User: What chemical problem does this site on molybdopterin-guanine dinucleotide biosynthesis protein A from Dinghuibacter pose for a 77-residue minibinder?

Target: MSTELTGIVLCGGESRRMGADKGLLPWAPPGAAAPAPGAPPAAPARPTAADTPPTAAAPPLTWAGRAVALIERQGLPWLISVRSAQVDTYEKLFGDRLVLDDGEAPGPLGGLLSAYHACPGTDLLLLACDMTAIDEAILDELLKAYKNIPDEDFFVYQTDGFAEPFPGIYRARAIKPVESLQLLLRGGRTHFLPVTRPEAFINRNTP

Starting binder: MERYEVRLPDGIILYVYLEDGKYYLEELITPDGESISDDDRYRLEQRDDRVLLLYRGKNEVRYFSLKRFKSSLRRVR

Advisor: The binder has to match a mixed surface, where hydrophobic side chains and exposed backbone lie among charged, mostly acidic residues. Every structure and effect described here comes from computational prediction, not measurement. Each candidate is compared with the parent, the best design so far.

User: Is the N59R candidate a stronger binder?

Advisor: Yes, it is predicted to be stronger, and it becomes the parent. The binder's Asn59, on strand 7, only grazes the target's Asp102. Arginine forms salt bridges with Asp102 and Glu104, and both hydrogen-bonds to and rests against His117. A long, positive side chain seems to suit this acidic patch.

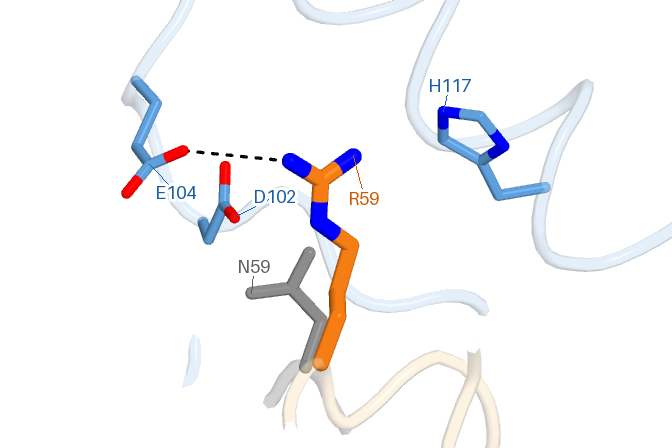
N59R beside the target's Asp102, Glu104 and His117, with the old side chain gray, the new one orange and target residues blue. Here and below, any dashes link polar atoms that lie close in one sampled model; the text counts only contacts that most of the models share.

User: Would R62Y tighten or loosen the grip on the target?

Advisor: Loosen it greatly, by prediction. Arg62, on the same strand, lies against the target's Leu79 and Ala118 and hydrogen-bonds to the Ala118 backbone. With tyrosine, no reliable complex emerges, perhaps because a rigid ring cannot reproduce that flexible reach.

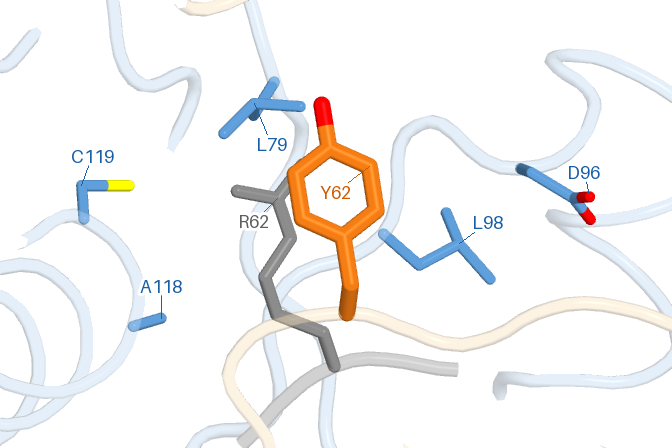
R62Y laid onto the parent's pose, near the target's Leu79, Ala118 and Cys119.

User: Is binding diminished in the R59K candidate?

Advisor: No, predicted binding is enhanced, and this is the new parent. Lysine keeps the salt bridge to the target's Asp102 and the hydrogen bond to His117, but gives up the Glu104 bridge and the His117 packing. Those contacts don't explain the gain.

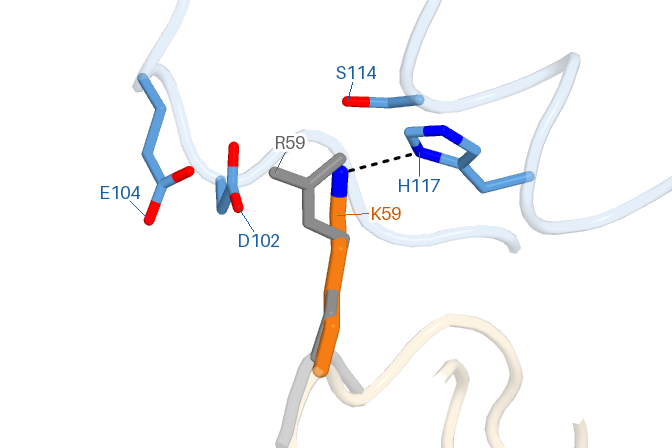
R59K with the target's Asp102, Glu104, Ser114 and His117.

User: Does P9L/P31T make a stronger binder?

Advisor: No, a weaker one in the model. Both are loop substitutions. Leu9 touches the target's Arg97 as proline does, while Thr31 trades packing on Glu4 and Gly121 for hydrogen bonds to Gly121 and Thr122. The binder's Arg50 also loses its bridge to the target's Asp88. Either substitution could be responsible.

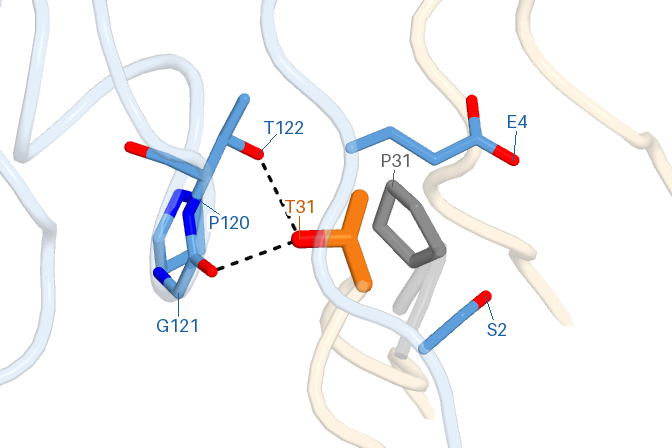
P31T near the target's Glu4, Gly121 and Thr122.

User: Would Y42P tighten or loosen the grip?

Advisor: The prediction is a much looser grip, with no dependable binding pose. Tyr42, on strand 5, hydrogen-bonds to the backbone of the target's His117 and leans on Pro120. Proline lacks the ring and hydroxyl, and probably disrupts the strand too.

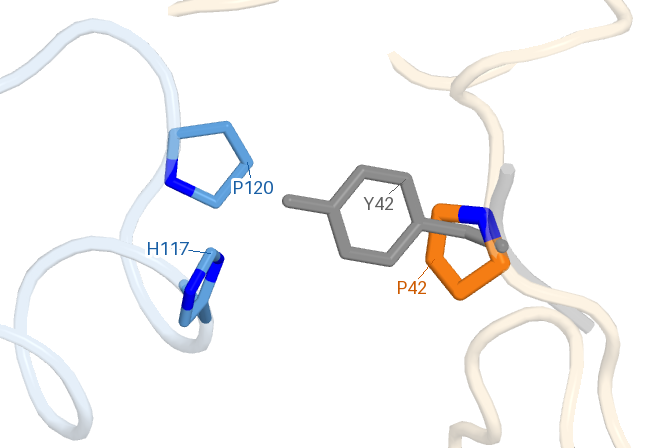
Y42P with the target's His117 and Pro120.

User: Is binding diminished with Y63E?

Advisor: Yes, sharply diminished in the prediction. Tyr63, on strand 7, covers the target's Val87 and Leu100, which glutamate hardly reaches. A negative charge is likely a poor match for a hydrophobic patch bordered by acids.

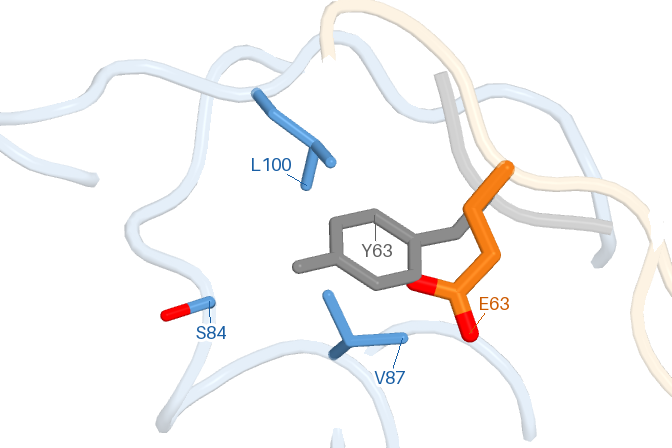
Y63E facing the target's Ser84, Val87 and Leu100.

User: Is P9Q/Y55F a stronger binder?

Advisor: No, it is expected to bind about as well, so the parent stays. Gln9 still meets the target's Arg97, and Phe55, on strand 6, still rests on His117. The binder's Tyr55 hydroxyl appears dispensable.

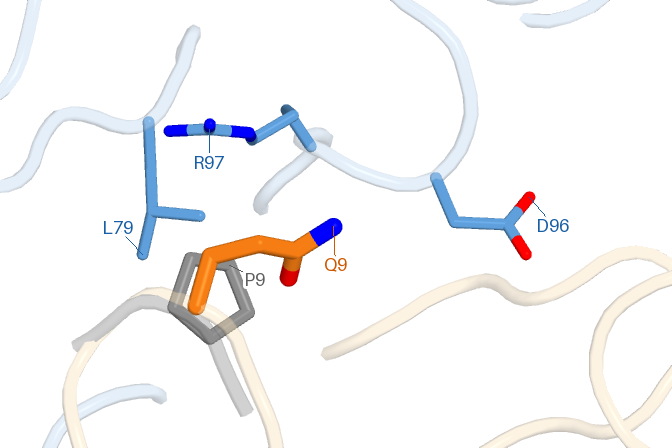
P9Q near the target's Leu79, Asp96 and Arg97.

User: Would E60I/F64L tighten or loosen the hold?

Advisor: Loosen it considerably, the model suggests. On strand 7, Ile60 sits against the target's Leu100 more fully than glutamate does, but Leu64 gives up most of phenylalanine's contact with Asp96. The binder's Arg50 again loses the target's Asp88. Removing the ring may be costly, though the pair cannot be separated.

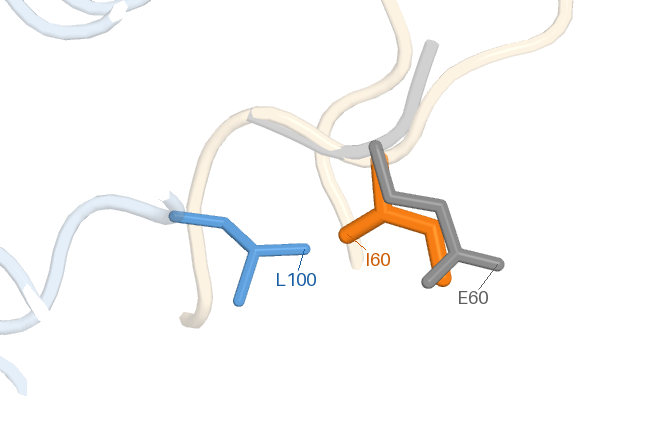
E60I beside the target's Leu100.

User: Is binding diminished in P31V/L52F?

Advisor: No, computed binding is enhanced, and both substitutions carry forward. Val31 keeps proline's contacts with the target's Glu4 and Gly121, adds Thr122, and makes a backbone hydrogen bond with Pro120. On strand 6, Leu52 has no consistent partner, whereas Phe52 reaches the target's Leu100. Either change may help, even as the binder's Lys59 loses its salt bridge and settles against the target's Ser114.

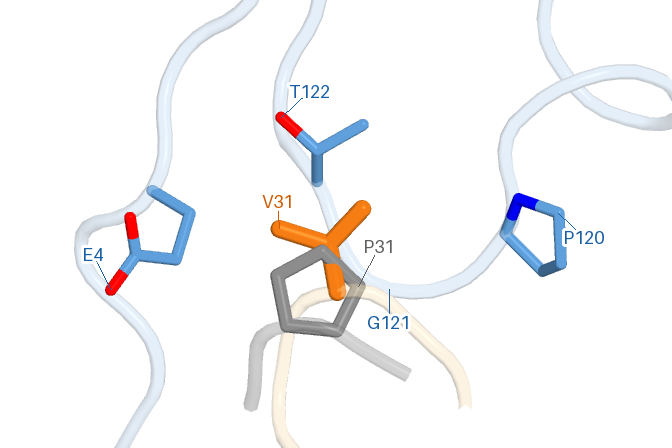
P31V with the target's Glu4, Pro120, Gly121 and Thr122.

User: Is R68L a stronger binder?

Advisor: No, predicted binding is about the same, and the parent stands. Arg68, on helix 1, forms a salt bridge with the target's Glu91 and lies over Gly95 and Asp96. Leucine touches all three without a charge, so the bridge seems optional.

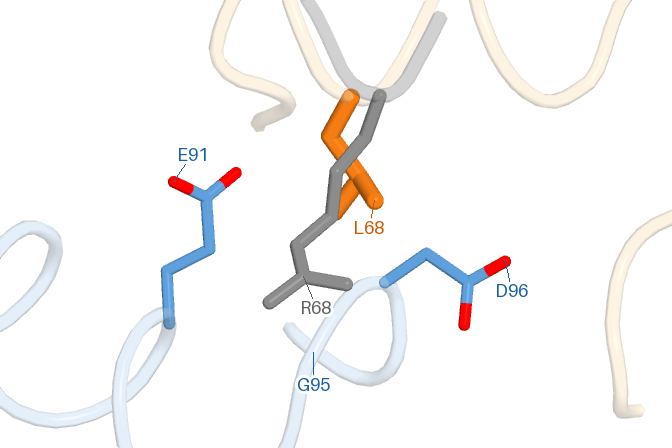
R68L near the target's Glu91, Gly95 and Asp96.

User: Would D10E tighten or loosen the grip?

Advisor: Loosen it, according to the model. Either acid in this loop contacts the target's Leu79, but with glutamate the binder's Arg62 moves its hydrogen bond from the backbone of the target's Ala118 to that of Leu98. The extra length may unsettle that arginine.

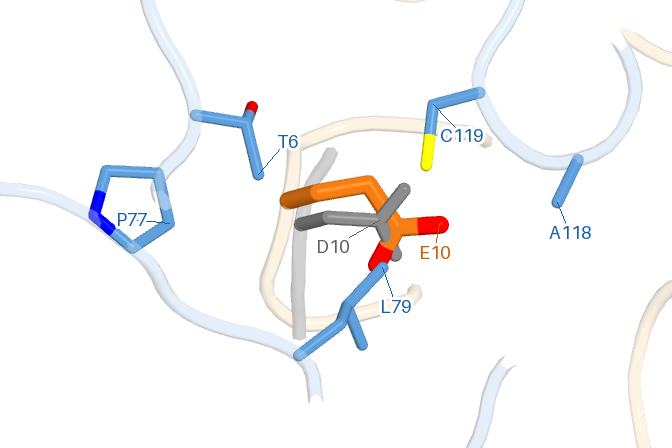
D10E near the target's Thr6, Leu79 and Ala118.

User: Is binding diminished with D32S?

Advisor: No, it is predicted to be essentially undiminished, and the parent is kept. Asp32, in a loop, touches the target's Gly121 and shares a backbone hydrogen bond with it, while serine only brushes Glu4. New contacts from the binder's Leu28 and Ile36 to the target's Pro120 may compensate.

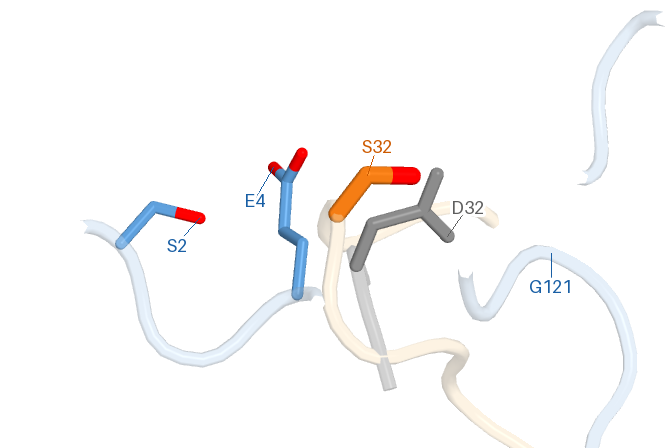
D32S with the target's Ser2, Glu4 and Gly121.

User: Is Y63R a stronger binder?

Advisor: No, it is predicted to be far weaker, with no trustworthy pose. In this parent, Tyr63 spans the target's Val87, Glu91, Leu98 and Leu100. Both charges fare badly here, suggesting that this largely hydrophobic patch prefers an uncharged ring.

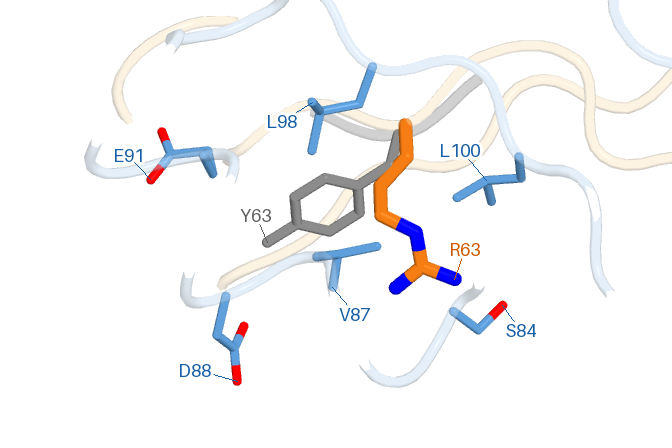
Y63R laid onto the parent's pose, near the target's Val87, Glu91, Leu98 and Leu100.

User: Would Y63F/F64R tighten or loosen the hold?

Advisor: Loosen it greatly, in the prediction. Phe63 keeps tyrosine's four partners, and Arg64 adds a salt bridge to its contact with the target's Asp96, yet the binder's Val31 loses its backbone bond to the target's Pro120. Both candidates that replace Phe64 do badly, which hints that its ring matters, but neither isolates it.

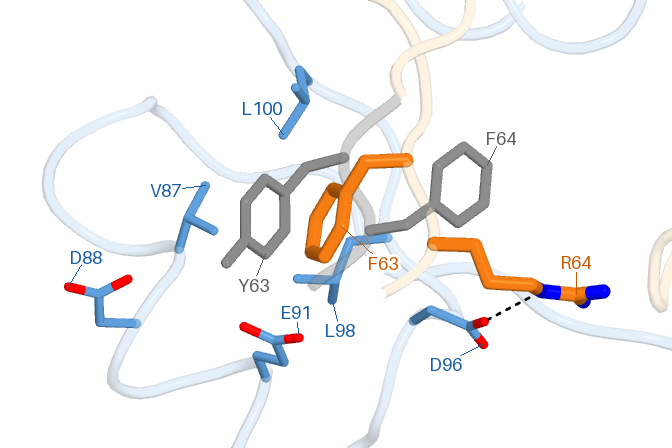
Y63F/F64R with the target's Val87, Glu91, Asp96, Leu98 and Leu100.

User: Is binding diminished in R50K/Y55W?

Advisor: No, modelled binding is about level, and the parent remains. On strand 6, Lys50 preserves arginine's salt bridge with the target's Asp88, and Trp55 takes over tyrosine's place against His117. Keeping the charge and the ring appears sufficient.

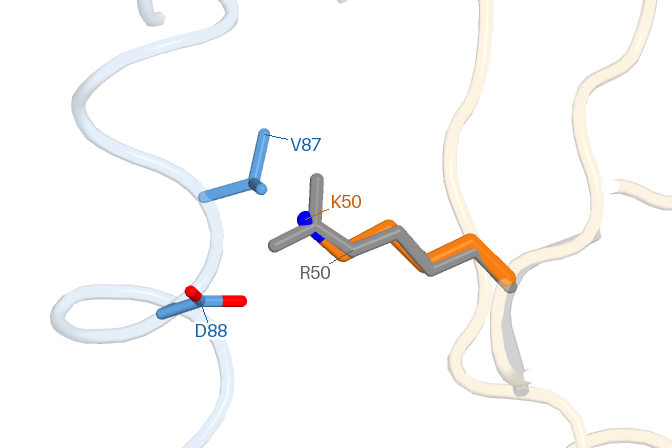
R50K beside the target's Val87 and Asp88.

User: Is R50M a stronger binder?

Advisor: No, far weaker by prediction, and no credible pose is found. Methionine is long but cannot replace Arg50's salt bridge with the target's Asp88. Since lysine is tolerated, positive charge is probably what counts.

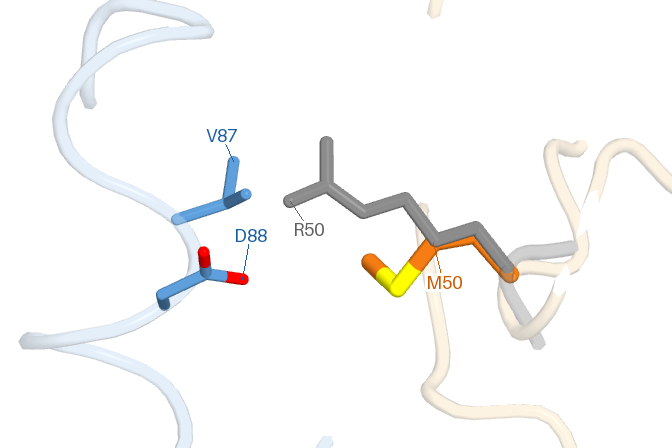
R50M laid onto the parent's pose, near the target's Val87 and Asp88.

User: Which design is best overall?

Advisor: The one carrying P31V/L52F/N59K. It is predicted to bind far better than the start, with a confidently modelled interface.

Final binder: MERYEVRLPDGIILYVYLEDGKYYLEELITVDGESISDDDRYRLEQRDDRVFLLYRGKKEVRYFSLKRFKSSLRRVR

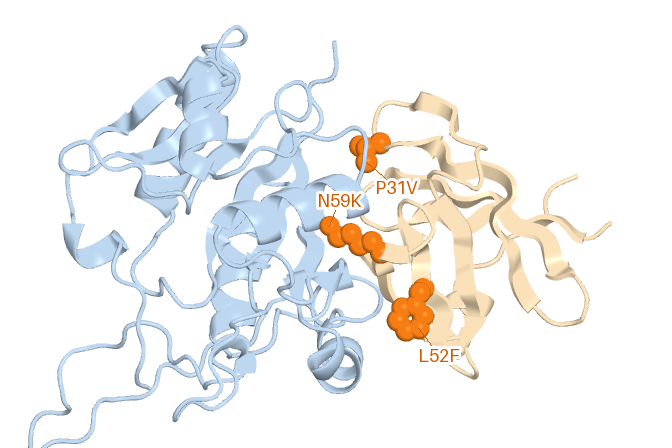
The final complex, with the target pale blue, the binder pale orange and the side chains that differ from the start as orange spheres.

User: What does this target want from a binder?

Advisor: The predictions favor a strand whose Val61 pairs with the backbone of the target's Leu100, with Tyr63 covering the hydrophobic patch around Val87 and Leu100. They favor the binder's Arg62 and Tyr42 reaching the target's backbone at Ala118 and His117, a positive residue at position 50 facing Asp88, and lysine at 59 near Ser114 and His117. Val31 and Phe52 are favored as a pair, while Asp10 and probably Phe64 are worth keeping. Positions 32 and 68, and the choice of aromatic at 55, look forgiving. The predictions argue against a charge at 63, tyrosine at 62, proline at 42, glutamate at 10 and losing the charge at 50.